# An antibody Fv against a DUF4440 protein, substitution by substitution

The starting design was an antibody Fv set against a DUF4440 domain-containing protein from Gammaproteobacteria. Every structure and binding effect here is a computed estimate, presumably reasonable but never measured.

Target: MHSYNTRQNPDVVTRLLHPSFREVGRSGNRFDYEETLASLKGEANSAGLIHSQDYECIELEPYTQLLLYKSAWVDESCVISTFTQCSSIWVFTGQSWQMQYHQGTPCASFEFVSAVVG

Starting design: VH: EVQLVESGAEVKKPGSSVKVSCMASGGSISKDVFSWVRQAPGQGLEWMGGIIPRIGRTNYAQKFQGRVTITADASTSTVYMELSSLRSEDTAVYYCARIDYIQLPYFQLYFLDVWGQGTTVTVSS VL: QSALTQPASLSGSPGQSITISCSGSSSDIGSFLSVSWYQQHPGKAPKLIIYDVSKRPSGVSDRLSGSKSGTTASLTISGLQAEDEADYYCSSSAFNINFVFGGGTKLTVL

This is the structural model for those sequences.
């Protein structure tokens, strides 16, 4: 089989982010598409993962959806941090769904739960 | 390079349980993510559930909720799938697979990059 | 999660190109964020041949290519050969660990 470096894939970002992308980060600072791309070019590989749960998808319009969920960072040593309430707005461009907005708000820790999906 | 080696074929009676093991060689399972997929004779692939051993969390497909349990033992580098209340329609080949991912700023994109050889489970009266 | 629709069977002649479709719903974000393709020869485990729409794992022939447009992903095999005769499955996964498979396409090389 193969081994692939899955952490630095800027072509995936250009596929999934809308050119008008905006973010309000956990710090309260605002970021745009170009700032997000620049951040990824400077990012080193990380052995942690993003855990997410409690998804709710709300259709705002036929081709516009609001996605709500919780996230946290889990490092190599199983230390959990960066608990966040997340929202994102996704739009279908006729070719693909792209994220046009993301907001992360720091929140109190929450328990990770096993899920029934699908 | 990681390889997944599954336990041997099983013949079971209806109403019993089966527990299939999947040993990962060439690495530690505490850093990887794993999935179970089954395939009935002449049928397509059907996802059953997955596990993140690092945090001990599982996701189960709704169809199998209540009957499937997926666990991991890092000390033996082994992932398990147990299916209870077996019926004849549970006759299938059961595959374990490693989930690999593309990390993005807000989420991950997943795919199944390494597959075990499959374990045939036959449920018959 | 929405079902993914594939043709049940396709056939092609050696040397030709063939395209296998995988269709989902435009209202389901999960069915189009990431698409992977798996090849399965008789009696063998599935093998990843395409991930994230169009990326090939190391060791997979460049005769195999993936693409996506609208609500349809496509796997194209050019220069068709006898060893391409197999079952092909598309799959999607999005925000959480959850996989949906298409029904599979049996490709026959005549």
């Amino acid at each position: 089989m193969h081994s692939y470096n899955t952490r630095q894939n800027p072509d995936v970002v250009t596929r999934l982010l809308h050119p008008s992308f905006r973010e309000v980060g956990r710090s309260g600072n605002r970021f745009d598409y170009e700032e997000t791309l620049a951040s990824l070019k400077g990012e080193a590989n990380s052995a942690g993962l993003i855990h997410s749960q409690d998804y709710e998808c709300i259709e705002l319009e036929p081709y516009t959806q609001l996605l709500l969920y919780k996230s946290a960072w889990v490092d190599e040593s199983c230390v959990i941090s960066t608990f966040t309430q997340c929202s994102s707005i996704w739009v279908f461009t006729g070719q693909s769904w792209q994220m046009q907005y993301h907001q992360g708000t720091p929140c109190a820790s929450f328990e990770f739960v096993s899920a029934v999906v699908g | 390079e990681v390889q997944l080696v599954e336990s041997g074929a099983e013949v079971k009676k209806p109403g019993s349980s089966v527990k299939v093991s999947c040993m990962a060689s060439g690495g530690s399972i505490s850093k990887d993510v794993f999935s179970w997929v089954r395939q009935a004779p002449g049928q397509g692939l059907e996802w059953m559930g997955g596990i993140i051993p690092r945090i001990g969390r599982t996701n189960y497909a709704q169809k199998f909720q209540g009957r499937v349990t997926i666990t991991a033992d890092a000390s033996t580098s082994t992932v398990y799938m147990e299916l209870s209340s077996l019926r004849s329609e549970d006759t299938a080949v059961y595959y374990c697979a490693r989930i690999d991912y593309i990390q993005l700023p807000y989420f991950q994109l997943y795919f199944l990059d390494v597959w075990g050889q499959g374990t045939t489970v036959t449920v018959s009266s | 999660q929405s079902a993914l629709t594939q043709p049940a069977s396709l056939s092609g002649s050696p040397g030709q190109s063939i395209t296998i479709s995988c269709s989902g719903s435009s209202s389901d974000i999960g069915s189009f964020l990431s698409v992977s393709w798996y090849q399965q020869h008789p009696g063998k485990a599935p093998k990843l041949i395409i991930y994230d729409v169009s990326k090939r794992p190391s060791g997979v022939s460049d005769r195999l290519s993936g693409s996506k447009s609208g609500t349809t992903a496509s796997l194209t095999i050019s220069g068709l050969q006898a060893e391409d005769e197999a079952d092909y499955y598309c799959s999607s996964s999005a925000f959480n660990i959850n996989f949906v498979f298409g029904g599979g396409t049996k490709l026959t090389v005549l």

Numbering is sequential along each chain. Heavy-chain CDR-H3 reached between the target's helices and strands, placing Y106 against target F21, E23, M99 and H102. CDR-H2 and the adjoining framework followed the target's C-terminal stretch, F112 to V117. Light-chain I29, L33 and F95 gathered around target W90, while light-chain D52 formed a salt bridge with target R15.

Each variant was built on the template, the best design up to that point.

## 1. Heavy-chain R57P+T58S, light-chain L33F

For predicted binding, heavy-chain R57P+T58S with light-chain L33F was highly detrimental, and the template stood. Proline lost arginine's hydrogen bond to the target F112 backbone, and serine lost threonine's bonds to target S114. The phenylalanine held neither target R15 nor W90, so the damage could have come from either chain.

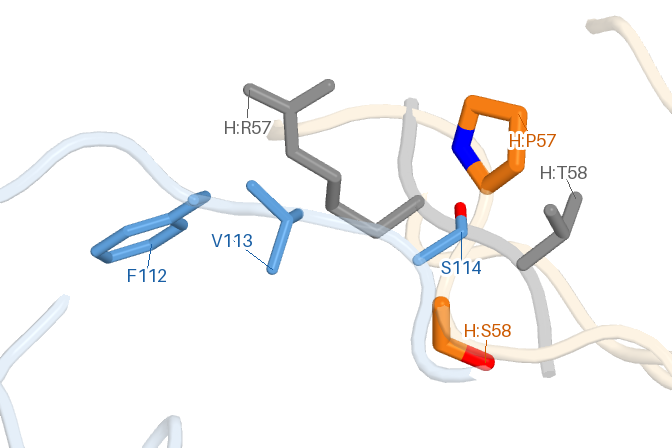
Heavy-chain R57P+T58S beside target F112, V113 and S114, with old side chains gray, new ones orange and target residues blue. The close-ups each come from a single predicted structure, whose polar contacts are dashed; the text follows the consensus of the predictions, so the two can differ.

## 2. Heavy-chain R57K+Y106W

As a result of heavy-chain R57K+Y106W, much predicted affinity was gained, and this variant became the template. Tryptophan preserved the hydrogen bond to target E23 and the contacts with F21, M99 and H102, while also reaching L17 and T36. Its larger ring plausibly filled this mostly nonpolar pocket better while still supplying a donor. The lysine, which exchanged target F112 for H51, may share the credit.

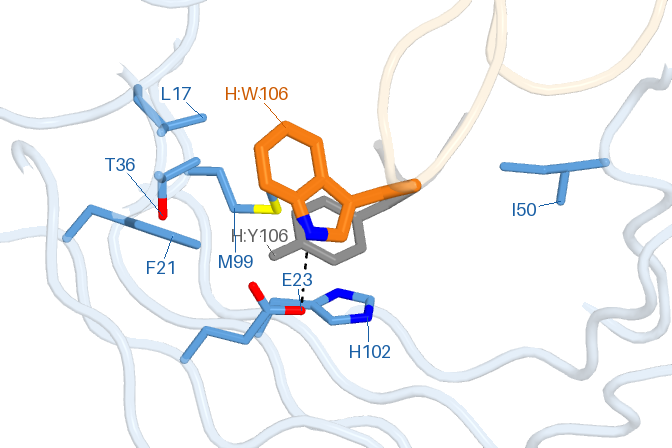
Heavy-chain Y106W among target L17, F21, E23, T36, M99 and H102.

## 3. Light-chain L33R+P57I+N98H

The light-chain L33R+P57I+N98H variant was predicted to lose affinity and was set aside. Leucine had rested against target L16 and W90, a greasy surface probably ill suited to arginine, which found no lasting partner. Isoleucine gave up proline's contact with target Y4, while histidine kept target V117 and added G118.

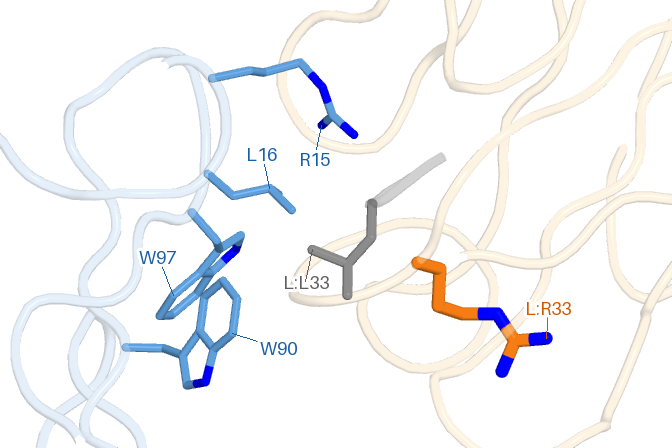
Light-chain L33R near target R15, L16, W90 and W97.

## 4. Heavy-chain N59K+Y101H, light-chain L33I

Swapped into the template, heavy-chain N59K+Y101H with light-chain L33I severely impaired modelled binding and was dropped. Tyrosine had hydrogen-bonded to target R7 and the backbone of A47 and G48, whereas the shorter histidine only grazed target Y4. That loss is a likely contributor, although isoleucine also let go of target L16. Lysine stayed on target V117.

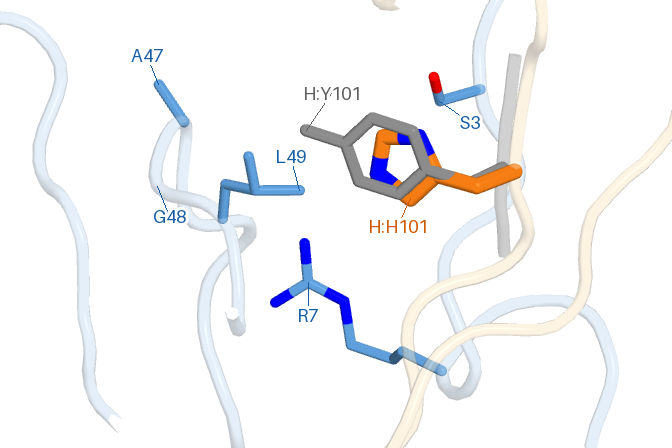
Heavy-chain Y101H with target R7, A47, G48 and L49.

## 5. Heavy-chain V33I+K57V+Q103R

Heavy-chain V33I+K57V+Q103R rendered the binder neither more nor less potent in the predictions, leaving the template in place. Arginine traded glutamine's contact with target R7 for I50, W73 and a bond to the G48 backbone. Valine kept target H51 and exchanged V113 for F112, while isoleucine only brushed target L49, as before. These exchanges may have balanced out.

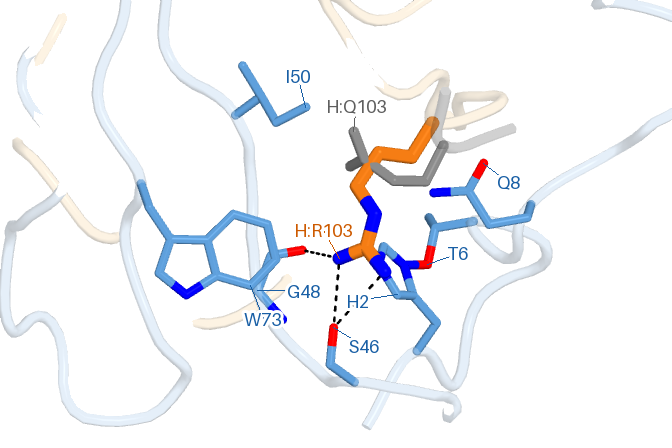
Heavy-chain Q103R with target G48, I50 and W73.

## 6. Heavy-chain I52Y+L104V

Introducing heavy-chain I52Y+L104V left computed affinity essentially unchanged, and the pair was not adopted. Tyrosine lay against target L49, as isoleucine had. Valine, though smaller than leucine, touched more of the target helix, adding V13 and L16 to V12. The wider contact brought no evident net benefit in this pairing.

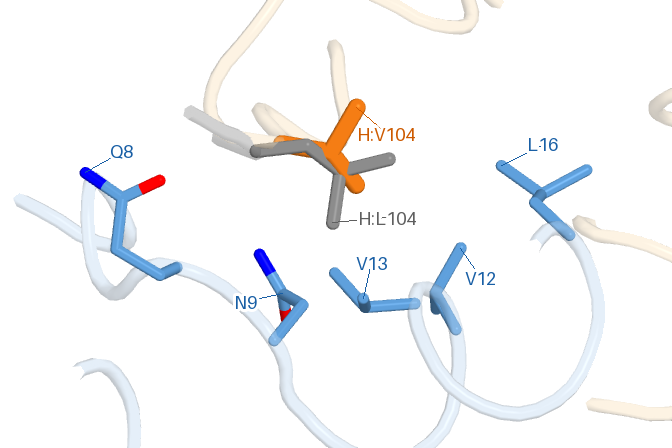
Heavy-chain L104V beside target V12, V13 and L16.

## 7. Heavy-chain Y101T+I102L, light-chain L33I

For modelled binding, heavy-chain Y101T+I102L with light-chain L33I was detrimental, so the template remained. Threonine, presumably too short, lost tyrosine's hydrogen bonds to target R7, A47 and G48, and the new leucine scarcely reached target V12. Light-chain I33 preserved its predecessor's contacts this time, which points tentatively to the CDR-H3 substitutions.

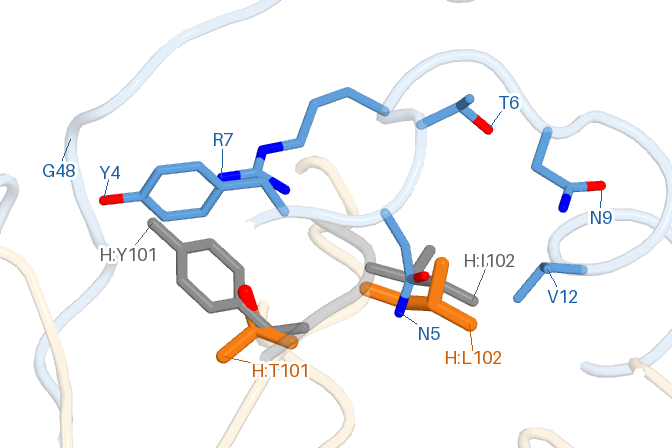
Heavy-chain Y101T+I102L with target Y4, N5, R7, V12 and G48.

## 8. Heavy-chain L104V+Q108N, light-chain N96E

With heavy-chain L104V+Q108N and light-chain N96E, predicted affinity was gained, and all three entered the template. Valine again met target V12, V13 and L16. Asparagine kept the hydrogen bond to the target I50 backbone but shed glutamine's packing, and glutamate added target V117 to Y55. Because L104V had also appeared in a neutral variant, its companions or the combination may have mattered.

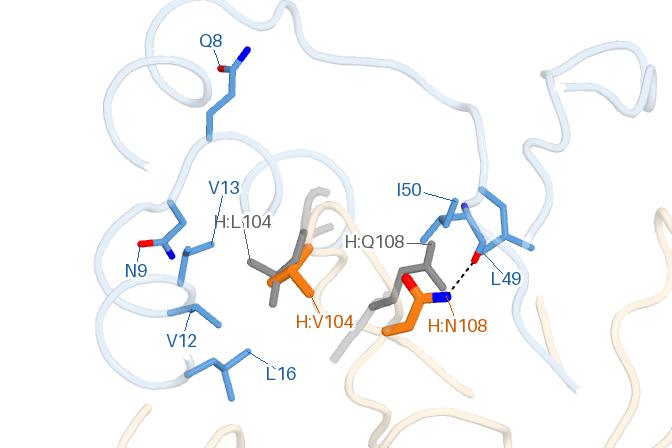
Heavy-chain L104V+Q108N with target V12, V13, L16, L49 and I50.

## 9. Heavy-chain D100F+N108G

The heavy-chain D100F+N108G variant was expected to lose affinity and went no further. Phenylalanine gained contact with target N5, where aspartate had merely skimmed S3. Glycine, however, lost the hydrogen bond to the target I50 backbone, and its flexibility may also have loosened CDR-H3.

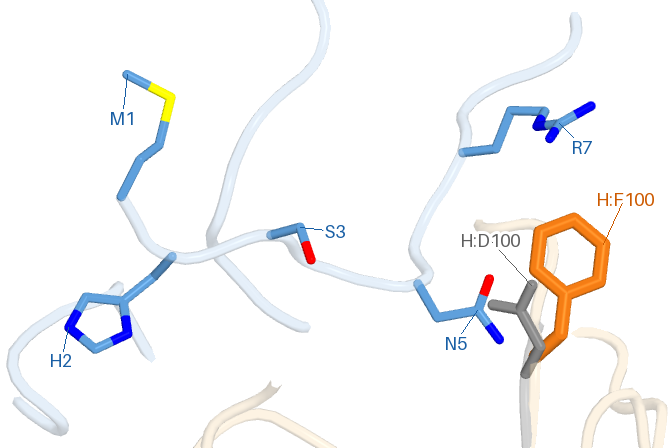
Heavy-chain D100F near target S3, N5 and R7.

## 10. Heavy-chain K57V+F111Y, light-chain I29V

Placed in the template, heavy-chain K57V+F111Y with light-chain I29V did not appreciably alter predicted binding and was not kept. Heavy-chain V57 held target H51 and F112 but released Q53 and V113, again suggesting that a positive charge was dispensable here. Heavy-chain position 111 stayed out of contact, and light-chain V29 retained target W90 and W97 while adding a backbone bond to Q65.

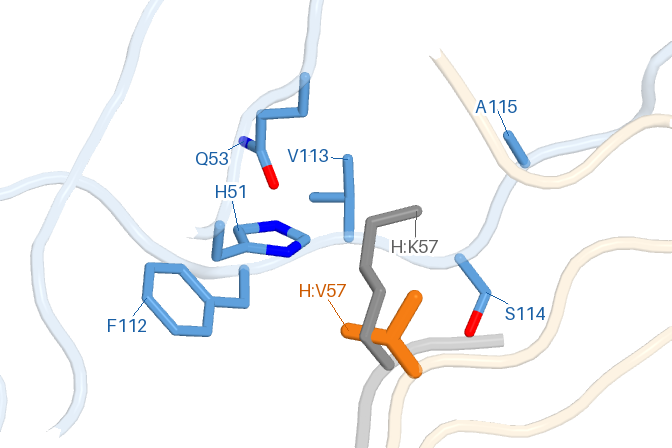
Heavy-chain K57V with target H51, Q53, F112 and V113.

## 11. Heavy-chain L109Y, light-chain L33Y+F95L

Heavy-chain L109Y with light-chain L33Y+F95L rendered the binder less potent in the predictions and was discarded. Light-chain Y33 lost leucine's hold on target R15, L16 and W90, while light-chain L95 kept target Y55 but left L67 and W90. Thinning this hydrophobic cluster probably outweighed the firmer contact of heavy-chain Y109 with target V12 and L16.

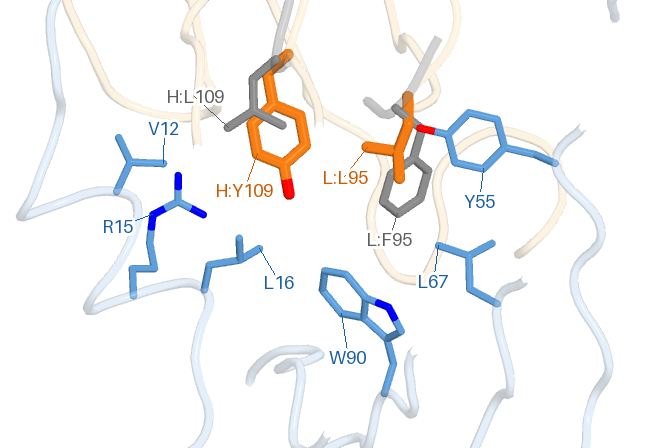
Light-chain F95L and heavy-chain L109Y with target V12, L16, Y55, L67 and W90.

## 12. Heavy-chain Y101F+L109I, light-chain D52K

Introducing heavy-chain Y101F+L109I with light-chain D52K decreased computed affinity, and the template held. Lysine touched target V12 but abolished the salt bridge with R15, making the charge reversal a plausible cause. Phenylalanine kept target L49, by then tyrosine's only partner, and added Y4 and N5. Heavy-chain position 109 remained marginal.

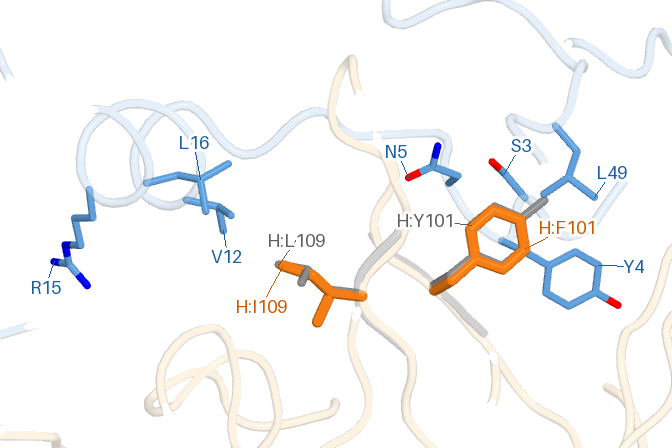
Heavy-chain Y101F+L109I with target Y4, N5, V12 and L49.

## 13. Light-chain I29P+E96Q+N98F

The light-chain I29P+E96Q+N98F variant was predicted to keep roughly the template's affinity and did not replace it. Proline stayed against target W90 and W97 and added Q65. Glutamine retained target Y55 but lost V117, while phenylalanine covered V117 and newly G118. Small gains and losses may have cancelled.

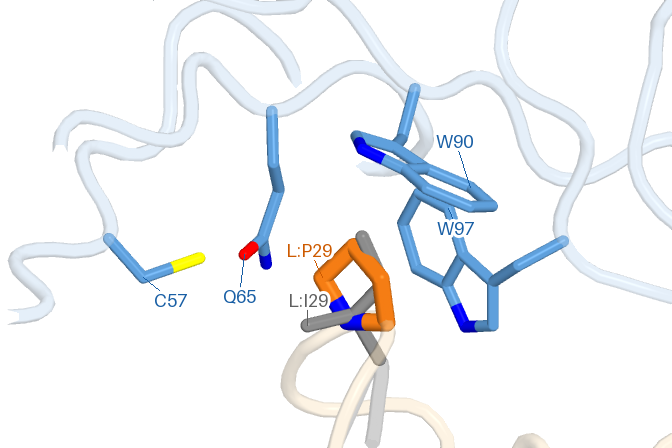
Light-chain I29P beside target C57, Q65, W90 and W97.

## 14. Heavy-chain V104I, light-chain L33E

Swapped into the template, heavy-chain V104I with light-chain L33E made no clear difference to modelled binding and was not retained. Isoleucine kept target V12 and V13 but lost L16. Glutamate left target W90, yet preserved R15 and L16 and hydrogen-bonded to the W97 backbone. That bond may explain why it stayed engaged where arginine and the aromatic residues had not.

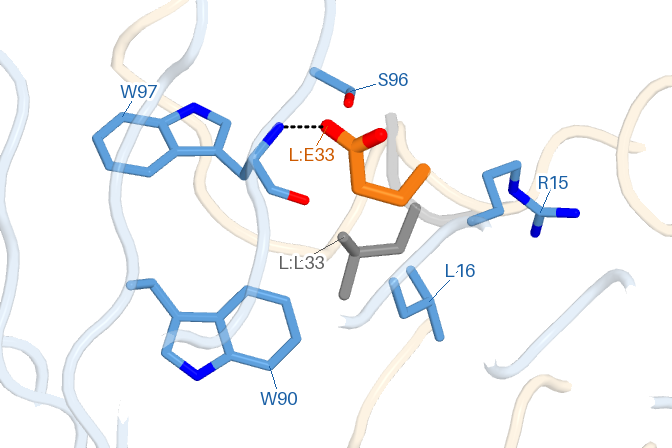
Light-chain L33E with target R15, L16, W90 and W97.

## 15. Heavy-chain I102V, light-chain I29P+V53I

Heavy-chain I102V with light-chain I29P+V53I rendered the binder more potent in the predictions, giving a new template. Valine kept target V12 and exchanged T6 for N9, while light-chain I53 firmed up a faint contact with target R15. Proline added target Q65 and L67 to W90 and W97, and neighbouring light-chain D28 gained a hydrogen bond to target Y55. Proline may have shaped CDR-L1 favorably, but its presence in neutral variant 13 cautions against crediting it alone.

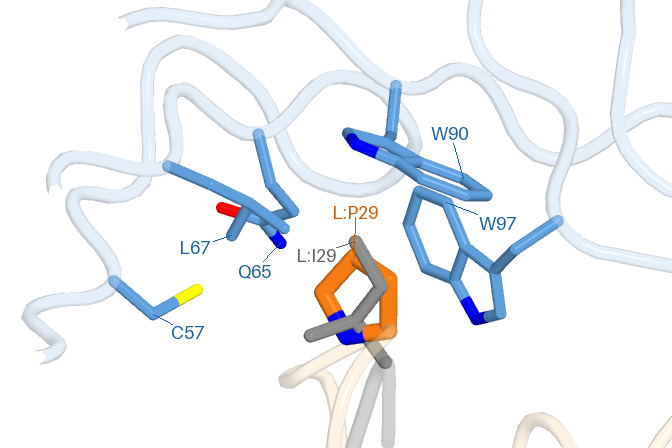
Light-chain I29P among target Q65, L67, W90 and W97.

## 16. Heavy-chain V102P, light-chain P29L+G30H

Introducing heavy-chain V102P with light-chain P29L+G30H sharply decreased predicted affinity, and the variant was rejected. Leucine picked up target C57 but lost Q65 and L67, and histidine lost glycine's backbone bond to target Y55. Proline and glycine have unusual backbone preferences, so replacing both may have reshaped CDR-L1. Heavy-chain P102 also gave up target N9.

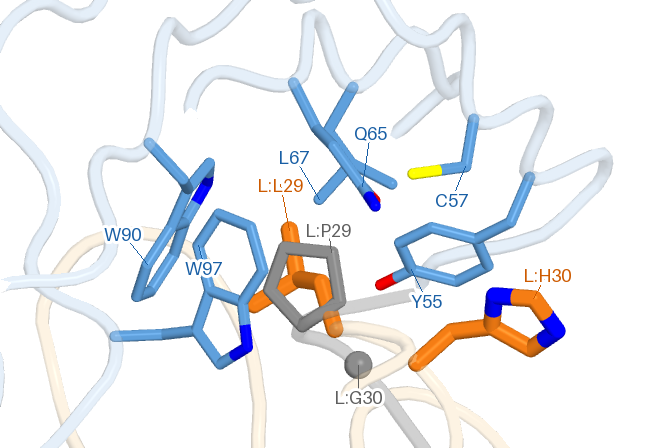
Light-chain P29L+G30H with target Y55, C57, Q65 and L67.

## 17. Heavy-chain S30R+F107L, light-chain D52N

For computed binding, heavy-chain S30R+F107L with light-chain D52N was detrimental, and the template stayed. Leucine kept target W90 but missed L16, which phenylalanine had also reached. Asparagine reduced the salt bridge with target R15 to a hydrogen bond. Either loss could be responsible, whereas heavy-chain position 30 had no lasting contact before or after.

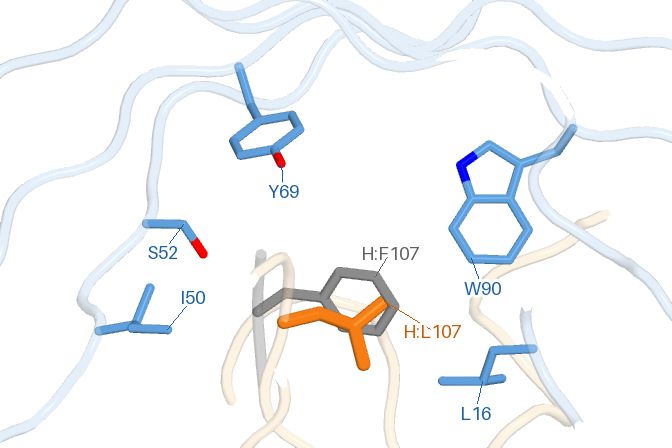
Heavy-chain F107L with target L16, Y69 and W90.

## The final design and what the target wants

Variant 15 was the best overall, with far better predicted binding than the start. It carried heavy-chain R57K+I102V+L104V+Y106W+Q108N and light-chain I29P+V53I+N96E.

Final design: VH: EVQLVESGAEVKKPGSSVKVSCMASGGSISKDVFSWVRQAPGQGLEWMGGIIPRIGKTNYAQKFQGRVTITADASTSTVYMELSSLRSEDTAVYYCARIDYVQVPWFNLYFLDVWGQGTTVTVSS VL: QSALTQPASLSGSPGQSITISCSGSSSDPGSFLSVSWYQQHPGKAPKLIIYDISKRPSGVSDRLSGSKSGTTASLTISGLQAEDEADYYCSSSAFEINFVFGGGTKLTVL

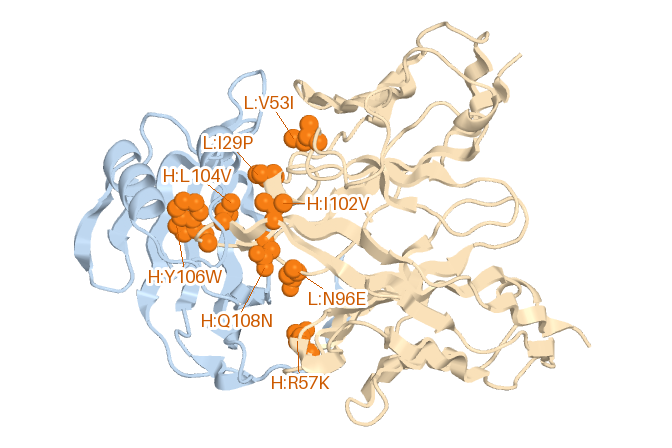
The final complex, with the target pale blue, the binder pale orange and side chains that differ from the start as orange spheres.

Substitutions always came in groups, so preferences at single positions remain inferences. In the heavy chain, the predictions favor a large aromatic donor at 106, meeting target F21, M99 and E23, and phenylalanine at 107, spanning target L16 and W90. They also favor small branched residues at 102 and 104 against the helix bearing target V12, tyrosine at 101, and an amide at 108 for the target I50 backbone. Heavy-chain 57 accepted lysine or valine, while heavy-chain T58 and Y60 paired with the backbone of the target's C-terminal strand.

In the light chain, the predictions favor P29, L33 and F95 around target W90, with glycine at 30, glutamate at 96 beside target Y55, and D52 and I53 facing target R15. They argue against aromatic residues or arginine at light-chain 33, removing the negative charge at light-chain 52, proline at heavy-chain 57 or 102, and glycine at heavy-chain 108.